# A minibinder against a putative esterase from Pseudobdellovibrionaceae

Target esterase sequence: MRAVSTFSRDVHVYETDMMGIVHHSNYLRFCEEARVDWCRRNGLIGGKIEDVFGLTVLETAVRHIKPIRFGDRVVIQTQVKLEKIRLIFQYRLLVNEVSMCVAQTTHCCLDLNFKVKKPSPELVKQVEKEKWTETWL

Starting minibinder sequence: DEEEERFIALTIAHAASFGWRLVKREEDPEEVKRVFSKYRLSGGMIIVVVKRENPNEIRVYIRFASGRTFALHFRRVN

Here is the predicted structure of the unmutated complex.
Amino acid sequence: MRAVSTFSRDVHVYETDMMGIVHHSNYLRFCEEARVDWCRRNGLIGGKIEDVFGLTVLETAVRHIKPIRFGDRVVIQTQVKLEKIRLIFQYRLLVNEVSMCVAQTTHCCLDLNFKVKKPSPELVKQVEKEKWTETWL
Amino acid sequence: DEEEERFIALTIAHAASFGWRLVKREEDPEEVKRVFSKYRLSGGMIIVVVKRENPNEIRVYIRFASGRTFALHFRRVN
Repeated sequence: MRAVSTFSRDVHVYETDMMGIVHHSNYLRFCEEARVDWCRRNGLIGGKIEDVFGLTVLETAVRHIKPIRFGDRVVIQTQVKLEKIRLIFQYRLLVNEVSMCVAQTTHCCLDLNFKVKKPSPELVKQVEKEKWTETWL
Repeated sequence: DEEEERFIALTIAHAASFGWRLVKREEDPEEVKRVFSKYRLSGGMIIVVVKRENPNEIRVYIRFASGRTFALHFRRVN
């Protein structure tokens, strides 16, 4: 059985409202942290910045299931696939093994002149190792 | 319904804090069928889709658990 990429973090008070509930905008920030962590662990950071910081977000989609609160430990599961020249990440945010949120982000690669380019061979190679079990969203 | 309006208001306020100004709000826009067609539409959940139209414009689509949908159009403030 293939392991799902995971990233964990605690919710900080400044990420919540006065009721201790995570602001909706911070869910995508949590997803970003998991995406960067995936890139780092797959050698896509520290070599060429454009492989990570050249990924422009074209679309995000978030399904809110249950609110995440101050003090929660969030486990973020991540899967990635390539559709033509677009990179698609999906995320499942868990608290105590309960799904609180599922999300998807769609990216394209940009060159140094901010024009769309094909994903690098190294990025393609790393994404081809990944499994997309089913769409969670 | 009051909860839905609170969610929309928070979305607008958050976008404004990042330099995005609301320029249009639509309820049940025609395009929502295409926007949400690729996602599972299970009941009881809120789905938010953010699309970048170009560097200076984004659209935020929201489908509430009630089935009501909205499109919020934002433009980047210089």

Every structure here was predicted, and every statement about binding was computed from those structures rather than measured.

## The first helix and the second strand

The first candidate, L10E in the binder's first helix, ranked far better than the starting design. L10 had made no steady contact with the target, and the glutamate only brushed the target's H24. A polar side chain may have suited this spot better than leucine, but so light a contact did not explain the size of the gain. This candidate became the parent sequence.

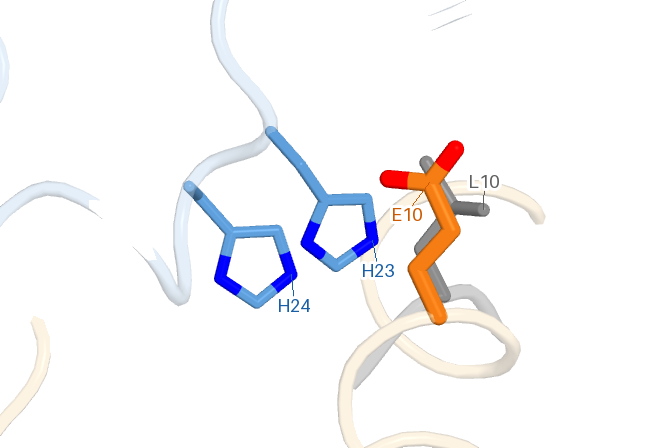
L10E beside the target's H23 and H24, with the old side chain in gray, the new one in orange and target residues in blue. The close-ups each come from a single predicted structure, whose polar contacts are dashed; some don't hold up in repeat predictions, and the text doesn't count them.

With V49Y, in the binder's second strand, the modelled interaction got weaker. V49 had rested against the target's E59 and A61, whereas the tyrosine lay against L28 and formed a backbone hydrogen bond with T60. The binder's I47 now paired with the target's V62, while I46 lost its hold on H64 and M45 its contact with I65. The strand appeared to have slipped out of register, perhaps because the ring did not fit where valine had been.

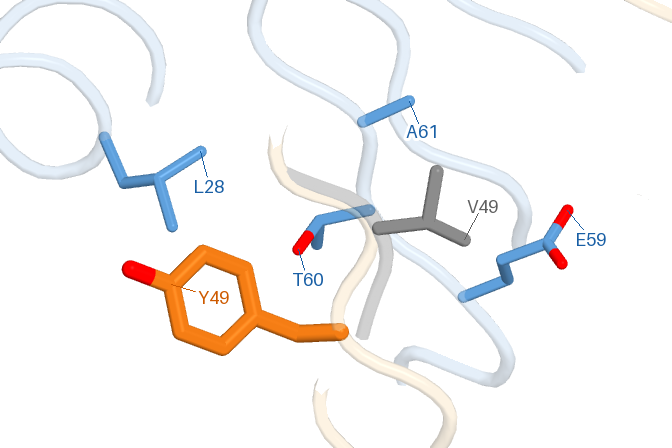
V49Y with the target's L28, E59, T60 and A61.

Next door, V50A was predicted to diminish binding sharply. The valine's backbone had been hydrogen-bonded to that of the target's T60, but the alanine candidate could not be placed on the target with confidence. Alanine can make the same backbone bond, so its smaller size or lower preference for strands was a likelier cause.

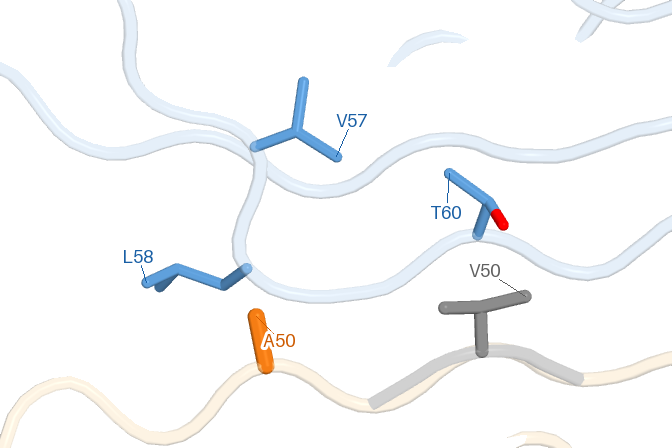
V50A laid onto the parent sequence's pose, near the target's V57, L58 and T60.

## The loop near the target's R63 and the strand near E59

L41A, in the loop leading into the second strand, left predicted binding about the same. Leucine and alanine both merely grazed the target's R63, suggesting that the leucine side chain contributed little. The binder's neighbouring R40 moved away from the like charge of R63 and gained a hydrogen bond to the backbone of the target's T135, with no net benefit. The parent sequence was retained.

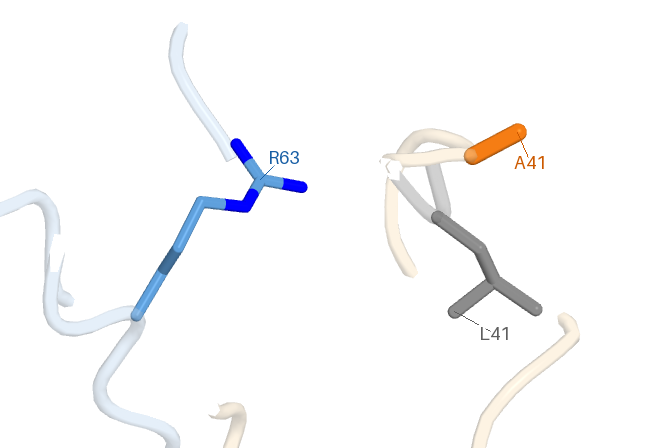
L41A beside the target's R63.

L41Y, at the same position, ranked worse. The tyrosine found no steady partner on the target. The binder's S42 gained a hydrogen bond to the target's R63, while R40 drew away from R63 and traded its bond to the backbone of W136 for one to T135. These mixed changes gave no clear explanation, though a bulky ring may have disturbed the loop.

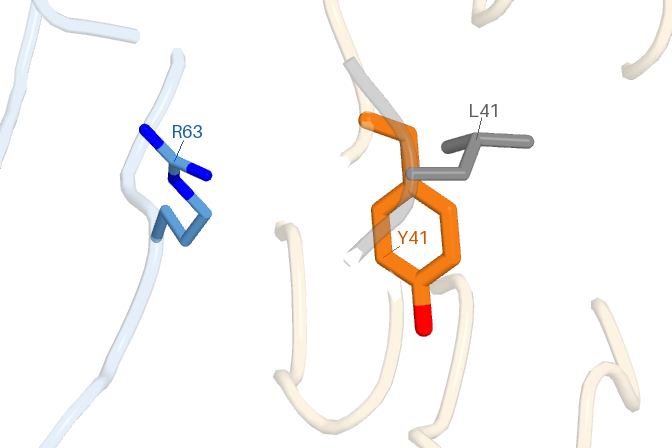
L41Y with the target's R63.

A candidate combining L41F and K51M was expected to be a weaker binder. Phenylalanine touched the target's R63 as lightly as leucine had, and methionine lay against the target's E59 as lysine had. Either the ring in the loop or the loss of a positive charge near E59 could have been responsible, and the pair did not separate the two.

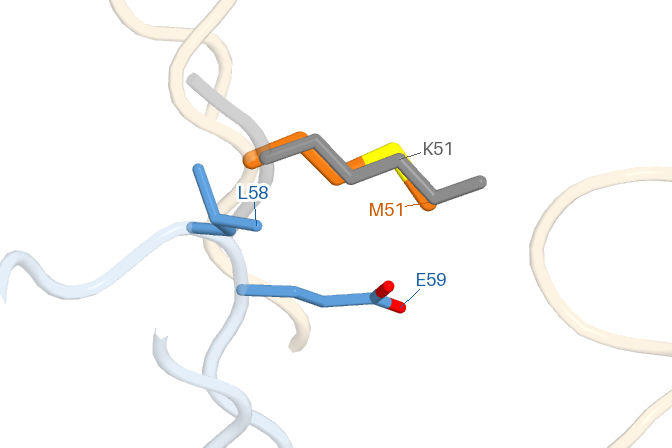
K51M, one of the paired replacements, near the target's L58 and E59.

K51R on its own made no appreciable difference to the ranking. Lysine had simply leaned on the target's E59, and arginine formed a salt bridge with it. Such bridges can add little at a protein surface, where water competes for both charges, and the binder's K38 already paired with E59. The replacement was not carried forward.

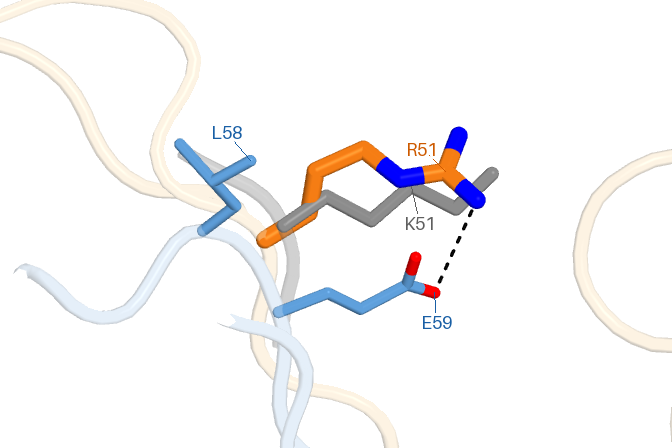
K51R next to the target's L58 and E59.

## The helix at the target's S25

H14Y, in the binder's first helix, was predicted to bind more weakly. Histidine had both packed against the target's S25 and hydrogen-bonded to it. Tyrosine kept the packing but made its hydrogen bond to the target's R29 instead. The shorter histidine was probably better placed to meet the serine hydroxyl, and the new bond evidently did not compensate.

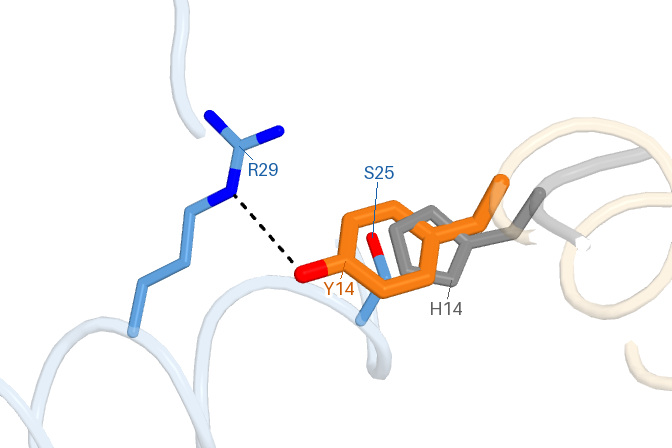
H14Y with the target's S25 and R29.

## The paired strands and the adjoining loop

The modelled interaction became much weaker with V49L. Leucine touched the same target residues as valine, E59 and A61, and the binder's R40 lost its hydrogen bond to the backbone of the target's W136. Those contacts hardly accounted for so large a drop. Together with the tyrosine result, it suggested that the site favored a compact side chain. Valine also branches close to the backbone, which tends to stabilize a strand.

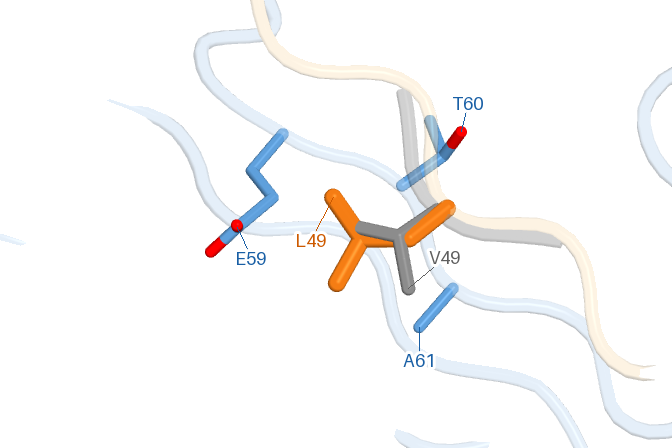
V49L against the target's E59, T60 and A61.

I46P, at the start of the second strand, ranked below the parent sequence. Isoleucine had met the target's H64 through both packing and backbone hydrogen bonding. Proline kept a backbone bond, which it can accept through its carbonyl, but lost the packing. That loss, along with proline's poor fit to strands, plausibly explained the result.

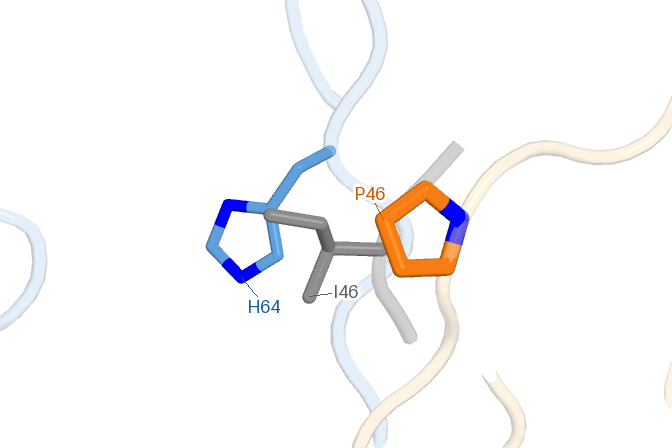
I46P beside the target's H64.

In the loop, R40M was predicted to diminish binding. Methionine preserved the backbone hydrogen bond to the target's R63 and removed the closeness of like charges, but it gave up arginine's hydrogen bond to the backbone of the target's W136. A long hydrogen-bond donor able to reach the target's C-terminal tail seemed worth more than relief from repulsion.

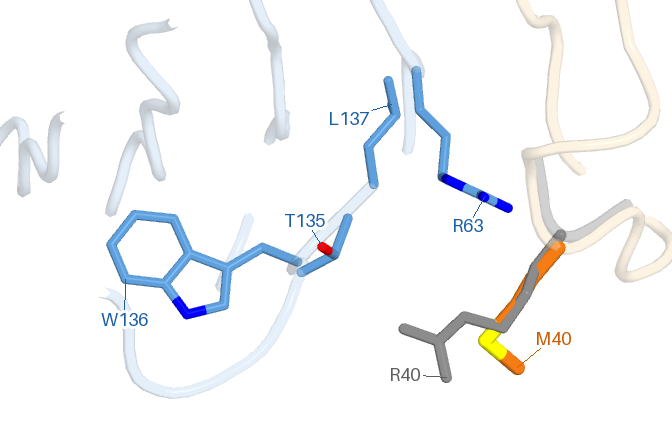
R40M among the target's R63, T135, W136 and L137.

R40D ranked far worse. Aspartate might have looked like a natural partner for the target's R63, yet the prediction produced no reliable arrangement of the complex, so its contacts could not be read. Like methionine, it could not donate a side-chain hydrogen bond to the tail, and its negative charge may also have been unwelcome near the backbone carbonyls there.

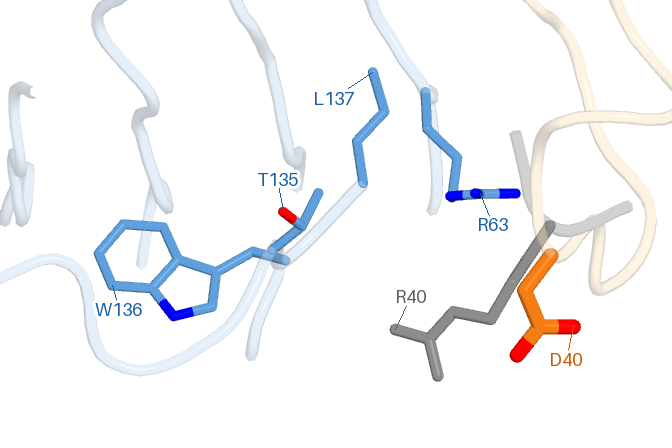
R40D superimposed on the parent sequence's pose, with the target's R63, T135, W136 and L137.

Together, K38Y in the loop and I47V in the strand were expected to give a weaker binder. The lysine's salt bridge to the target's E59 disappeared, and tyrosine made no lasting contact in its place. Valine still lay against the target's R63, as isoleucine had, while the binder's R40 lost its bond to the target's W136. The missing salt bridge was a plausible cause, but the smaller side chain at 47 could have contributed.

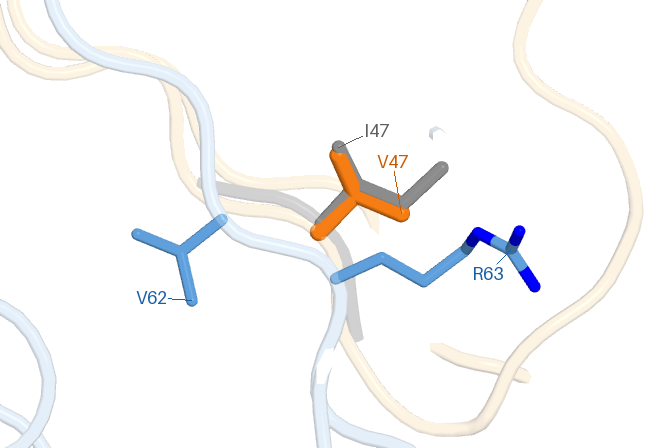
I47V, one of the paired replacements, near the target's V62 and R63.

K38F alone was predicted to bind far more weakly. Again the salt bridge to the target's E59 was lost, the ring found no steady partner, and the binder's R40 let go of the target's W136. Both candidates with an aromatic residue at 38 therefore pointed to the value of a positive charge there, perhaps for holding the loop against the target.

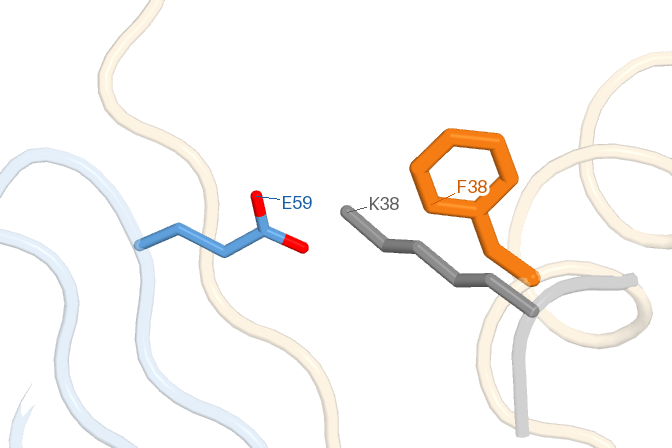
K38F with the target's E59.

## Side chains along the second strand

V50Y was predicted to boost binding. Tyrosine kept the backbone hydrogen bond with the target's T60 and added packing against L28 and T60. Elsewhere, the binder's E10 gained a hydrogen bond to the target's H24, R40 switched from W136 to T135 and drew away from R63, and K51 left E59. The ring probably covered surface that valine could not reach, consistent with alanine's poor showing here. This candidate became the parent sequence.

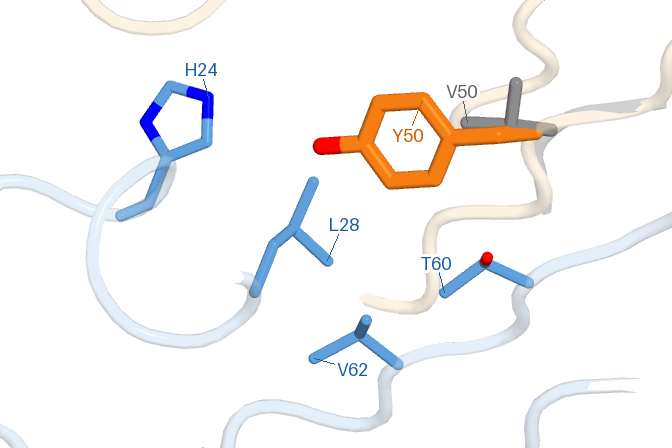
V50Y among the target's H24, L28, T60 and V62.

With I47Y and F70Y added together, the modelled interaction got stronger again. Isoleucine had only packed against the target's R63, whereas Y47 also hydrogen-bonded to it and reached L137. Tyrosine suits such a site, offering a flat ring to lie along arginine and a hydroxyl to bond with it. Position 70, in the binder's fourth strand, made no steady target contact before or after. The contacts pointed to Y47, but neither replacement was tested alone, and both passed into the parent sequence.

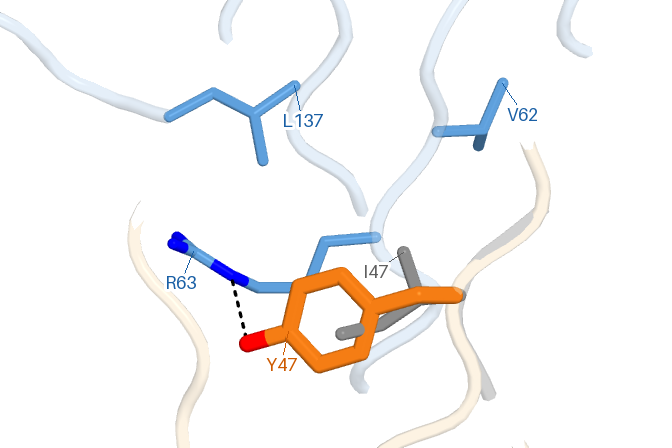
I47Y, one of the paired replacements, with the target's V62, R63 and L137.

V49W ranked far below this parent sequence. Tryptophan packed against the target's E59 and hydrogen-bonded to it, but lost valine's contact with A61, and the binder's Y47 no longer reached the target's L137. As with tyrosine and leucine, the larger side chain seemed to fit poorly, even with an added hydrogen bond.

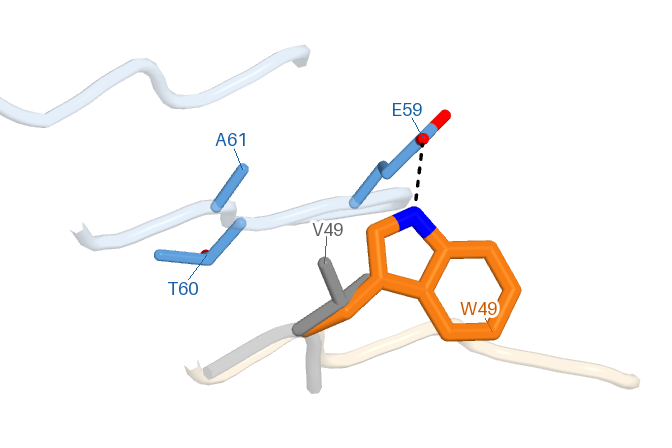
W49 in place of V49, beside the target's E59, T60 and A61.

M45D, in the loop just before the strand, left the modelled interaction essentially unchanged. Aspartate kept methionine's contacts with the target's R63 and I65 and added a salt bridge to R63, while the binder's R40 lost its backbone hydrogen bond to that same residue. The gain and loss may have cancelled, and methionine was retained.

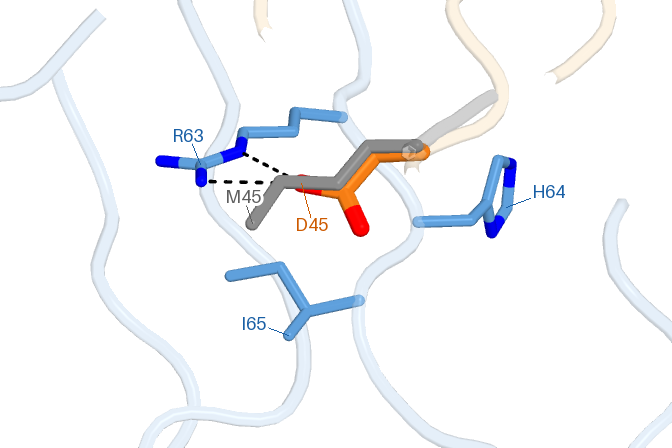
M45D near the target's R63, H64 and I65.

## The interface as a whole

The best design carried L10E, I47Y, V50Y and F70Y. It ranked far better than the starting design, and its interface was predicted with confidence.

Final minibinder sequence: DEEEERFIAETIAHAASFGWRLVKREEDPEEVKRVFSKYRLSGGMIYVVYKRENPNEIRVYIRFASGRTYALHFRRVN

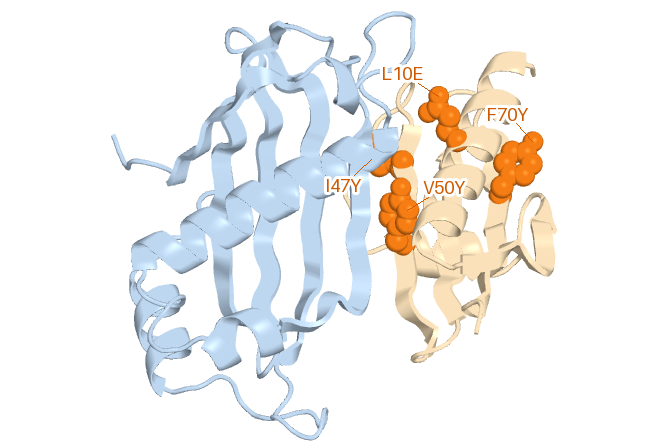
The final complex, with the target in pale blue, the binder in pale orange and side chains that differ from the start as orange spheres.

The predictions favored a binder that paired a strand with the target's own, through backbone hydrogen bonds from binder positions 46, 48, 50 and 52 to the target's H64, V62, T60 and L58. Side-chain preferences differed sharply along it. Position 50 favored tyrosine lying against the target's L28 and T60, while position 49, facing E59 and A61, favored valine over every larger residue tried. Isoleucine at 46 supplied packing on the target's H64. Tyrosine at 47 engaged R63 and L137, although its benefit was seen only alongside F70Y.

In the binder's loop, the predictions favored lysine at 38 for the target's E59 and arginine at 40 for its C-terminal tail. The binder's Y39, never varied, also bonded to E59 and packed against A61 and L137. In the first helix, they favored glutamate over leucine at 10, beside the target's H24, and histidine over tyrosine at 14, against S25.

Extra salt bridges from binder positions 45 and 51 brought no predicted gain, and position 41 tolerated alanine. The replacements to avoid, by these predictions, were aromatic rings at 38 or 41, methionine or aspartate at 40, proline at 46, added bulk at 49 and alanine at 50.